# Designing a minibinder against a SWIM-type domain-containing protein

The target is a SWIM-type domain-containing protein from Trebouxiophyceae, or possibly one domain of it.

Target sequence: MQAAYVPSIISIAETLLSELEAIEEQPPQITSDLLIKLHHLFDKNLERALQIIDKGDVKCYVAEKSGRTVYQVKGKTAAEPYTVFPLDYCSCHAFLYDVVGHGGSEQVLCKHQLAARIASALRRCPTIVVPDTALVQLLLTA

Starting binder sequence: SRRRREAIERRRREQRELLAELEALARRARARGNTASERQVRRVIRKYRLAPPDILRDMLAVLEAQ

A model of the two together, with the target as the first chain:
Amino acid sequence: MQAAYVPSIISIAETLLSELEAIEEQPPQITSDLLIKLHHLFDKNLERALQIIDKGDVKCYVAEKSGRTVYQVKGKTAAEPYTVFPLDYCSCHAFLYDVVGHGGSEQVLCKHQLAARIASALRRCPTIVVPDTALVQLLLTA
Amino acid sequence: SRRRREAIERRRREQRELLAELEALARRARARGNTASERQVRRVIRKYRLAPPDILRDMLAVLEAQ
Repeated sequence: MQAAYVPSIISIAETLLSELEAIEEQPPQITSDLLIKLHHLFDKNLERALQIIDKGDVKCYVAEKSGRTVYQVKGKTAAEPYTVFPLDYCSCHAFLYDVVGHGGSEQVLCKHQLAARIASALRRCPTIVVPDTALVQLLLTA
Repeated sequence: SRRRREAIERRRREQRELLAELEALARRARARGNTASERQVRRVIRKYRLAPPDILRDMLAVLEAQ
């Protein structure tokens, strides 16, 4: 009946991040069990993502009329922030060369995508409302 | 699943089409001698080649208006 199913690393990551995003408590708190699982999956990238969040380096921009959302995440070594759509894009080098196209990639998400998703789930990033045209101009200048 | 695979292919096709329009825009800027505009468009292509299609479309519209 049930086929032998081995979940992909991407599927496991989405399950864990969805659990994080489903936390309803105010303020949100990560359970020890979930944190341990996140550490097993993301290793050093989780630590780096948490450092980014703790420094206040994750910002969420929301277009006033469309509701379109984009994140800007400041990296430790980059002068300019990275543009992040947490589910499917980051402008950083690791995403463009290591994450997206390589099937056998060692990484499921880059640390900036991870930081954006965790910061959003924990309500640890400021939300900045901008006119819709300003959002696109932000992306063009970043 | 087949439905997910088809969505990925539609997204990938839409991305390719929008990138082709951005490339055409860069070429037109070069033909007009607007090197600053050409460099901006080519930077956008390089940086955002894997971005969601709706974002590529909005960037194209803004760049075309310039």

All structures and binding changes described here are computed predictions, not measurements.

## The binder's loop and its flanking helices

Trial 1. Introducing Ala51Phe and Ile55Ala into the starting binder, the first working design, sharply lowers its predicted affinity. Before the swaps, Ala51 in the binder's loop rests against target Tyr89, and Ile55 in helix 3 touches target Arg68, Phe85 and Leu139. The variant cannot be placed reliably on the target, and this trial cannot separate the two swaps.

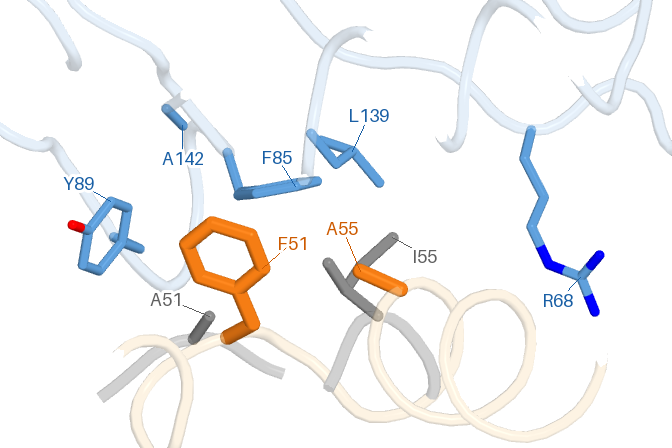
Ala51Phe and Ile55Ala, with old side chains in gray, new ones in orange, and target Arg68, Phe85, Tyr89 and Leu139 in blue. Here and below, any dashes link polar atoms that lie close in one sampled model; only those that persist from model to model count as bonds in the text.

Trial 2. As a result of Val44Asp and Asp54Ile, much predicted affinity is lost. Val44 in binder helix 2 only grazes target Leu140, while Asp54 in helix 3 forms a salt bridge with target Arg68. No dependable complex emerges after the swaps. A charge beside leucine could be costly, as could replacing the acid.

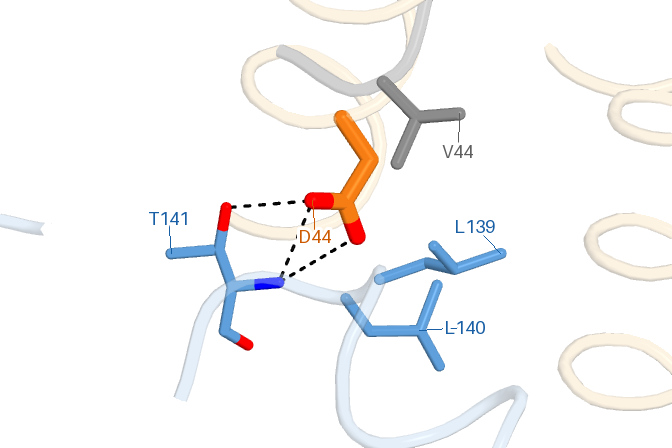
Val44Asp beside target Leu139, Leu140 and Thr141.

Trial 3. Judged against the working design, Leu50Tyr confers essentially no change in predicted binding. In the binder's loop, leucine meets target Tyr89, Phe95, Leu96 and Val100, and tyrosine keeps all but Phe95. This hydrophobic patch seems to accept either side chain. The working design retains leucine.

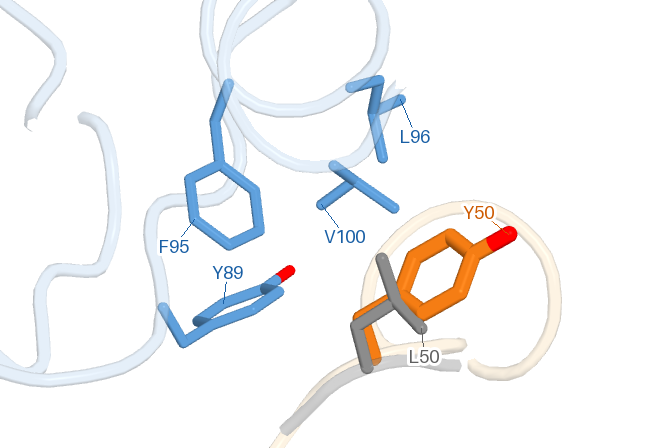
Leu50Tyr with target Tyr89, Phe95, Leu96 and Val100.

Trial 4. According to the structural model, Ala51Phe alone greatly decreases binding. Alanine's methyl group lies against target Tyr89, whereas the phenylalanine variant finds no convincing fit. The ring probably needs more room than the site offers, which could suffice to explain trial 1.

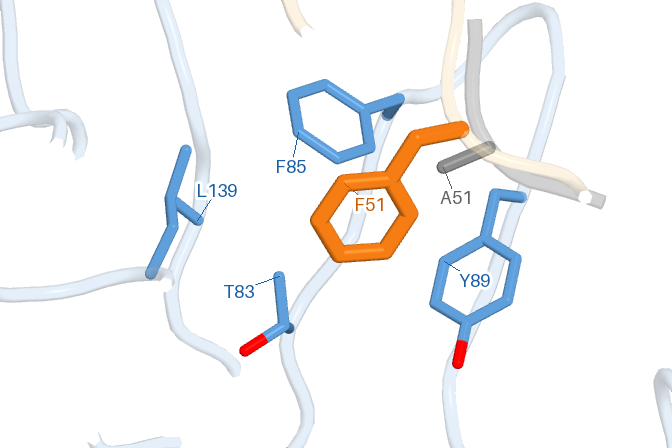
Ala51Phe among target Thr83, Phe85, Tyr89 and Leu139.

## The polar contacts and the loop

Trial 5. With the working design as the baseline, Arg11His with Asp58Ile lowers predicted affinity. Two salt bridges disappear, from binder Arg11 in helix 1 to target Asp88 and from binder Asp58 in helix 3 to target Arg68. His11 makes no lasting contact, while Ile58 touches Arg68 without balancing its charge.

Other contacts shift too: target Thr83 now hydrogen-bonds to binder Lys47 instead of Tyr48. Lost charge pairing is a plausible cause, though neither swap is isolated.

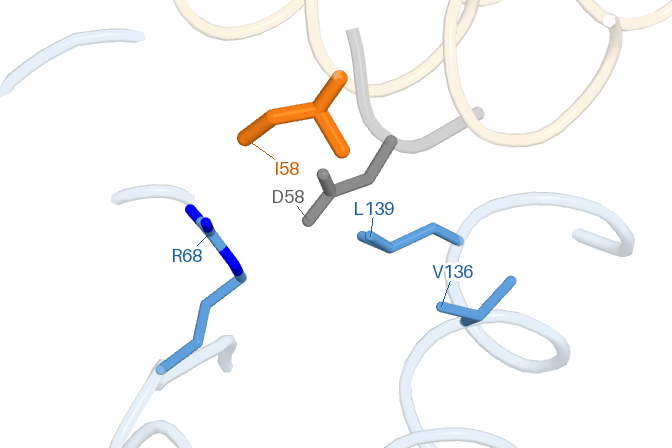
Asp58Ile near target Arg68, Val136 and Leu139.

Trial 6. Introducing Leu50Met and Ala51Thr into the binder's loop greatly lowers its expected affinity. Methionine keeps only target Val100 from leucine's patch, and threonine touches target Phe85 instead of Tyr89. Binder Tyr48 also loses its hydrogen bond to target Thr83. With both swapped residues off Tyr89, the loop appears less well seated.

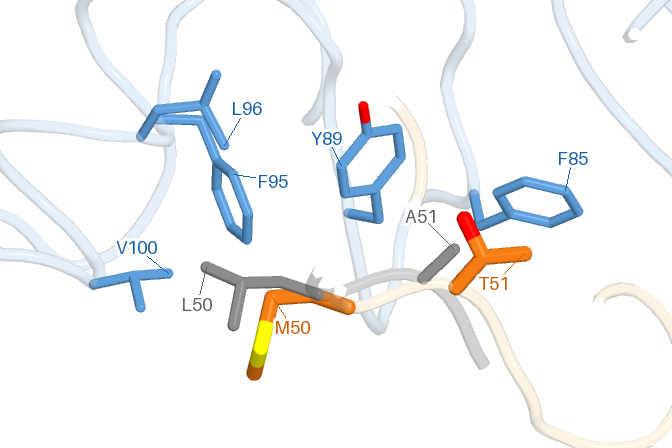
Leu50Met and Ala51Thr with target Phe85, Tyr89, Phe95, Leu96 and Val100.

Trial 7. As a result of Ala51Pro and Asp54Glu, computed affinity falls steeply. The original residues meet target Tyr89 and Arg68, respectively, but the variant's placement is uncertain. Glutamate preserves the negative charge, while proline constrains the backbone, making it the likelier, though unproven, cause.

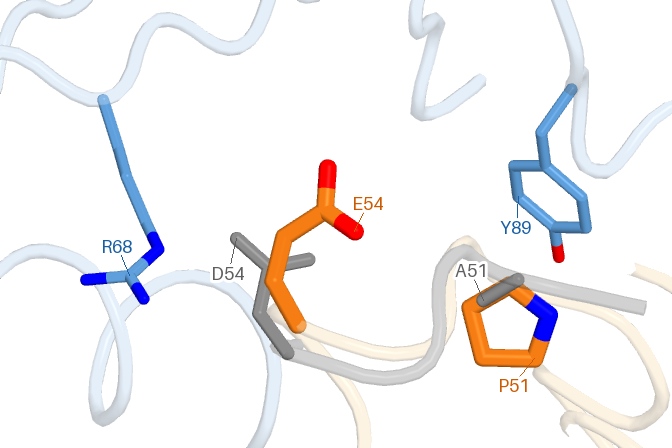
Ala51Pro and Asp54Glu beside target Arg68 and Tyr89.

Trial 8. Judged against the working design, Arg43Ile confers diminished binding in the prediction. From binder helix 2, arginine hydrogen-bonds to the backbone of target Leu140 and Ala142. Isoleucine's side chain cannot make these bonds and finds no stable partner. A new contact between binder Met59 and target Leu139 apparently does not compensate.

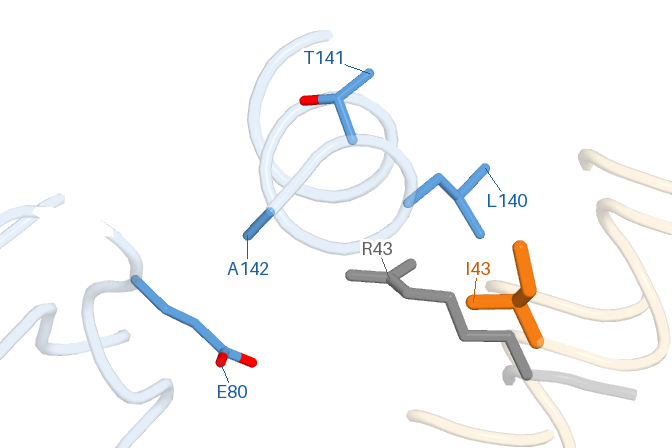
Arg43Ile near target Glu80, Leu140, Thr141 and Ala142.

Trial 9. According to the model, Arg43Ile with Ala51Ser greatly decreases binding. The swaps remove arginine's bonding group and add a hydroxyl beside target Tyr89, leaving no credible bound arrangement. Since Arg43Ile alone costs less, even serine seems too large or too polar for position 51, at least in this combination.

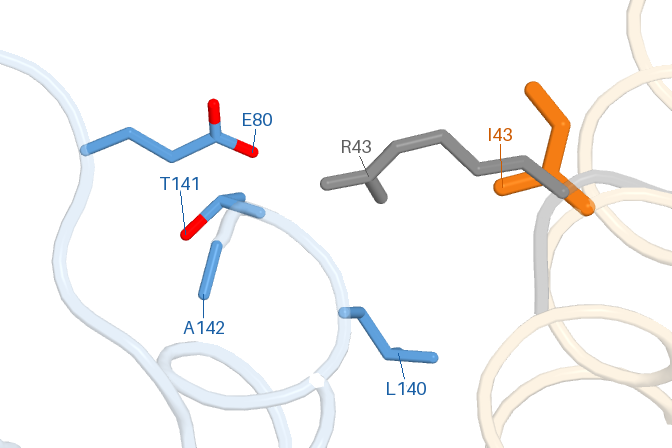
Arg43Ile, one of the paired swaps, with target Glu80, Leu140, Thr141 and Ala142.

## Facing the target's strands and helices

Trial 10. With the working design as the baseline, Ile55Ala raises predicted affinity. Isoleucine touches target Arg68, Phe85 and Leu139, while alanine keeps only Phe85. Binder Met59 gains contact with Leu139, and binder Asp54 loses its salt bridge to Arg68.

The smaller residue may let helix 3 settle more comfortably, but the contacts alone do not explain the gain, since the same Met59 contact appears in poorer variants. Ile55Ala enters the working design.

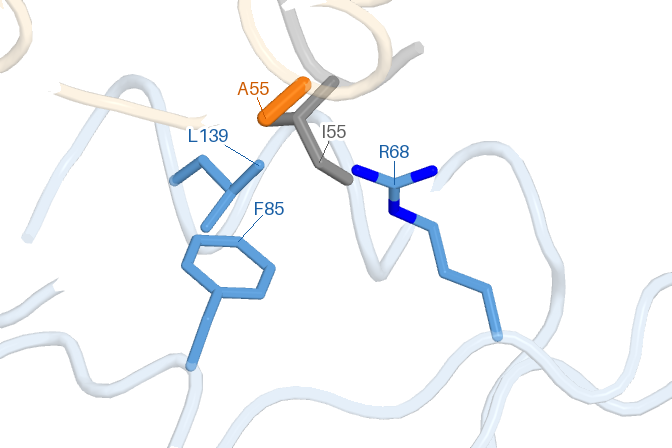
Ile55Ala with target Arg68, Phe85 and Leu139.

Trial 11. Introducing Arg11Tyr and Lys47Leu into the binder sharply lowers its modelled affinity. Arg11 holds target Asp88 through a salt bridge and a hydrogen bond to its backbone. Lys47, in helix 2, touches target Ser91, hydrogen-bonds to the backbone of target Ala142, and uses its own backbone to bond to target Tyr89. The variant has no trustworthy placement, perhaps because two positive, hydrogen-bonding side chains go at once.

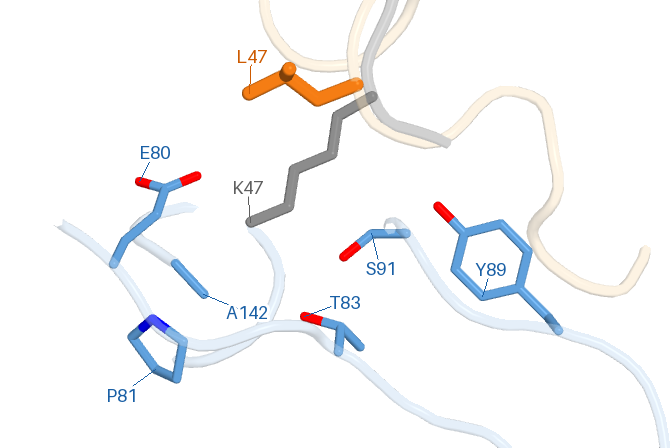
Lys47Leu, laid onto the earlier design's pose, with target Thr83, Tyr89, Ser91 and Ala142.

Trial 12. As a result of Leu50Tyr and Val62Ala, predicted affinity is gained. In the current working design, Leu50 meets target Tyr89, Phe95 and Val100, and tyrosine trades Phe95 for Leu96. In helix 3, Val62 leans on target Val136 and Leu140, whereas alanine only brushes these and Gln137.

Leu50Tyr makes little difference in trial 3, so the gain may come from Val62Ala, from the pair, or from tyrosine acting differently alongside Ala55. Both swaps are carried forward.

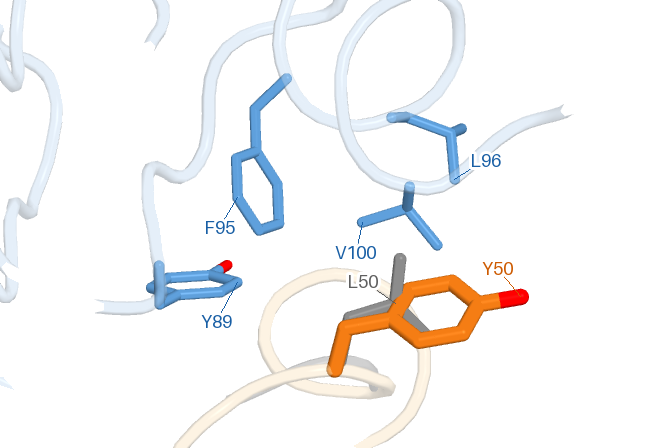
Leu50Tyr, one of the paired swaps, beside target Tyr89, Phe95, Leu96 and Val100.

## Around target Tyr89 and Leu139

Trial 13. Judged against the updated working design, Ala51Phe confers greatly diminished predicted binding. Alanine still sits against target Tyr89, and the ring again leaves the complex unresolved. Trimming binder positions 55 and 62 apparently opens no room here.

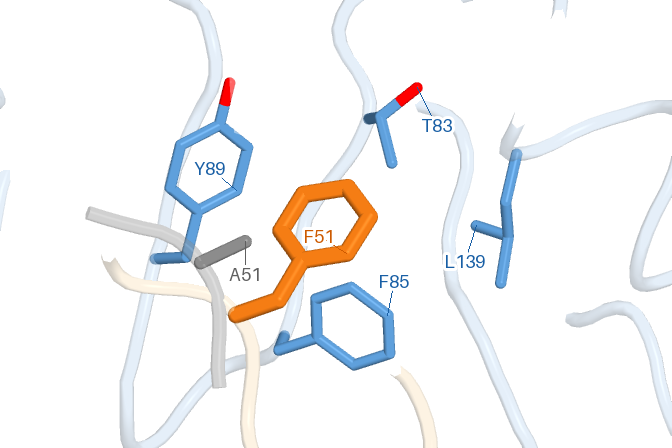
Ala51Phe with target Thr83, Phe85, Tyr89 and Leu139.

Trial 14. According to the structural model, Tyr48Lys decreases binding. This helix 2 tyrosine nestles against target Thr83, Tyr89 and Leu139 and hydrogen-bonds to the Leu139 backbone. Lysine bonds to the backbone of target Leu139 and Ala142 but loses the ring's packing. Meanwhile, binder Lys47 gives up its bond to Ala142, and binder Arg43 gains one to the backbone of target Thr141. Rearranged hydrogen bonds seem a poor substitute for the aromatic surface.

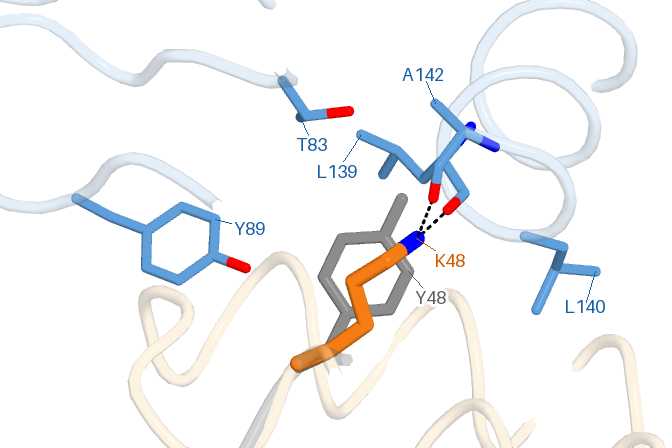
Tyr48Lys among target Thr83, Tyr89, Leu139, Leu140 and Ala142.

Trial 15. With the working design as the baseline, Met59Tyr greatly lowers computed affinity. From helix 3, methionine lies against target Leu139 and Leu140, while the tyrosine variant has no well-defined binding mode. A rigid ring may not fit where a flexible chain does.

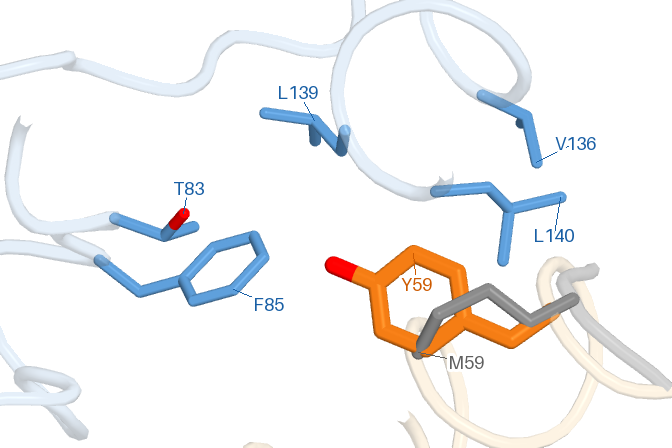
Met59Tyr near target Phe85, Val136, Leu139 and Leu140.

Trial 16. Introducing Ala7Arg and Ala51Phe into the binder sharply lowers its predicted affinity. Ala7 in helix 1 has no persistent target partner, Ala51 touches target Tyr89, and the variant's contacts cannot be assigned. Ala51Phe alone has a similar effect, so little can be learned about Arg7.

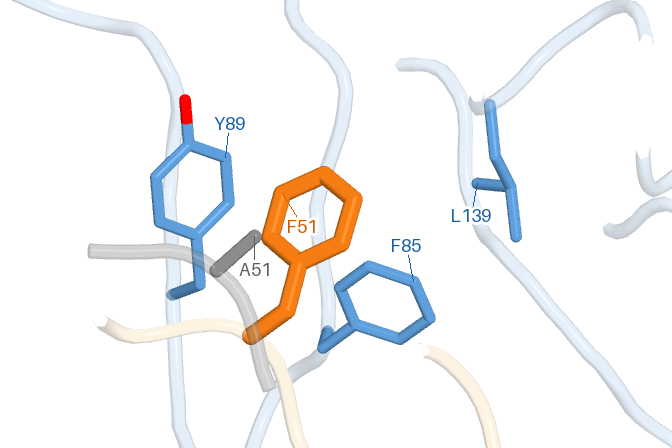
Ala51Phe beside target Phe85, Tyr89 and Leu139.

Trial 17. As a result of Ala51Ile and Asp58Asn, much of the expected affinity is lost. Isoleucine adds branched bulk where alanine meets target Tyr89. Asparagine neutralizes binder Asp58, which pairs with target Arg68 and touches target Val136. No reliable complex is predicted, and either swap could contribute.

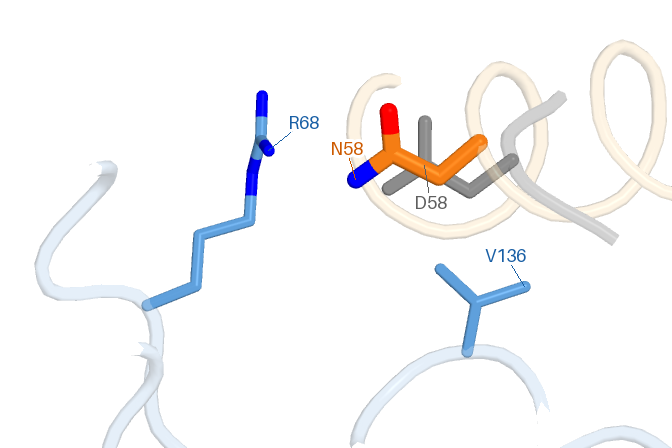
Asp58Asn with target Arg68 and Val136.

## The whole interface

The best design carries Leu50Tyr, Ile55Ala and Val62Ala. It is predicted to bind far better than the starting binder, with a confidently modelled interface.

Final binder sequence: SRRRREAIERRRREQRELLAELEALARRARARGNTASERQVRRVIRKYRYAPPDALRDMLAALEAQ

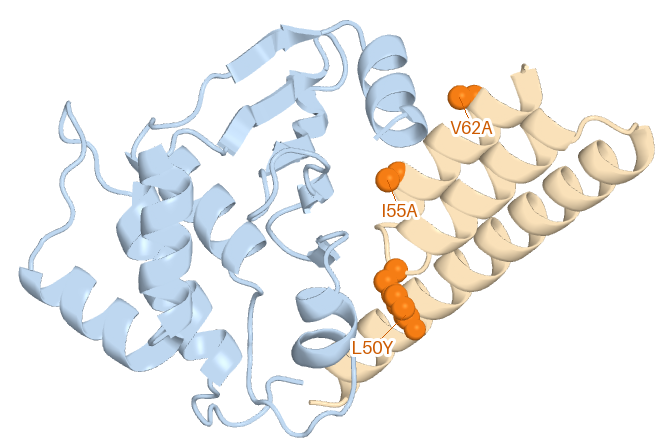
The final complex, with the target in pale blue, the binder in pale orange, and the changed side chains Tyr50, Ala55 and Ala62 as orange spheres.

The predictions favor a compact hydrophobic center. Binder Tyr48 supplies a ring against target Thr83, Tyr89 and Leu139, while Ala51 meets Tyr89 and Pro52 spans target Phe85 and Tyr89. Binder position 50 suits tyrosine or leucine against the patch around target Val100. Along helix 3, the preference is for alanine at 55, flexible methionine at 59 and possibly a small residue at 62, with Met59 and the untested Leu63 covering target Leu140.

Around this center, the predictions favor keeping binder Arg11 opposite target Asp88, binder Asp58 opposite target Arg68, and binder Lys47 near target Ala142, although each is tested only in paired swaps. Binder Arg43 is preferred to isoleucine in the starting design, but is not among the final contacts.

The changes they disfavor are stripping these charges, replacing the ring at 48 with lysine, putting tyrosine at 59 and, most consistently, enlarging Ala51: every variant with a larger residue there is predicted to bind far more weakly.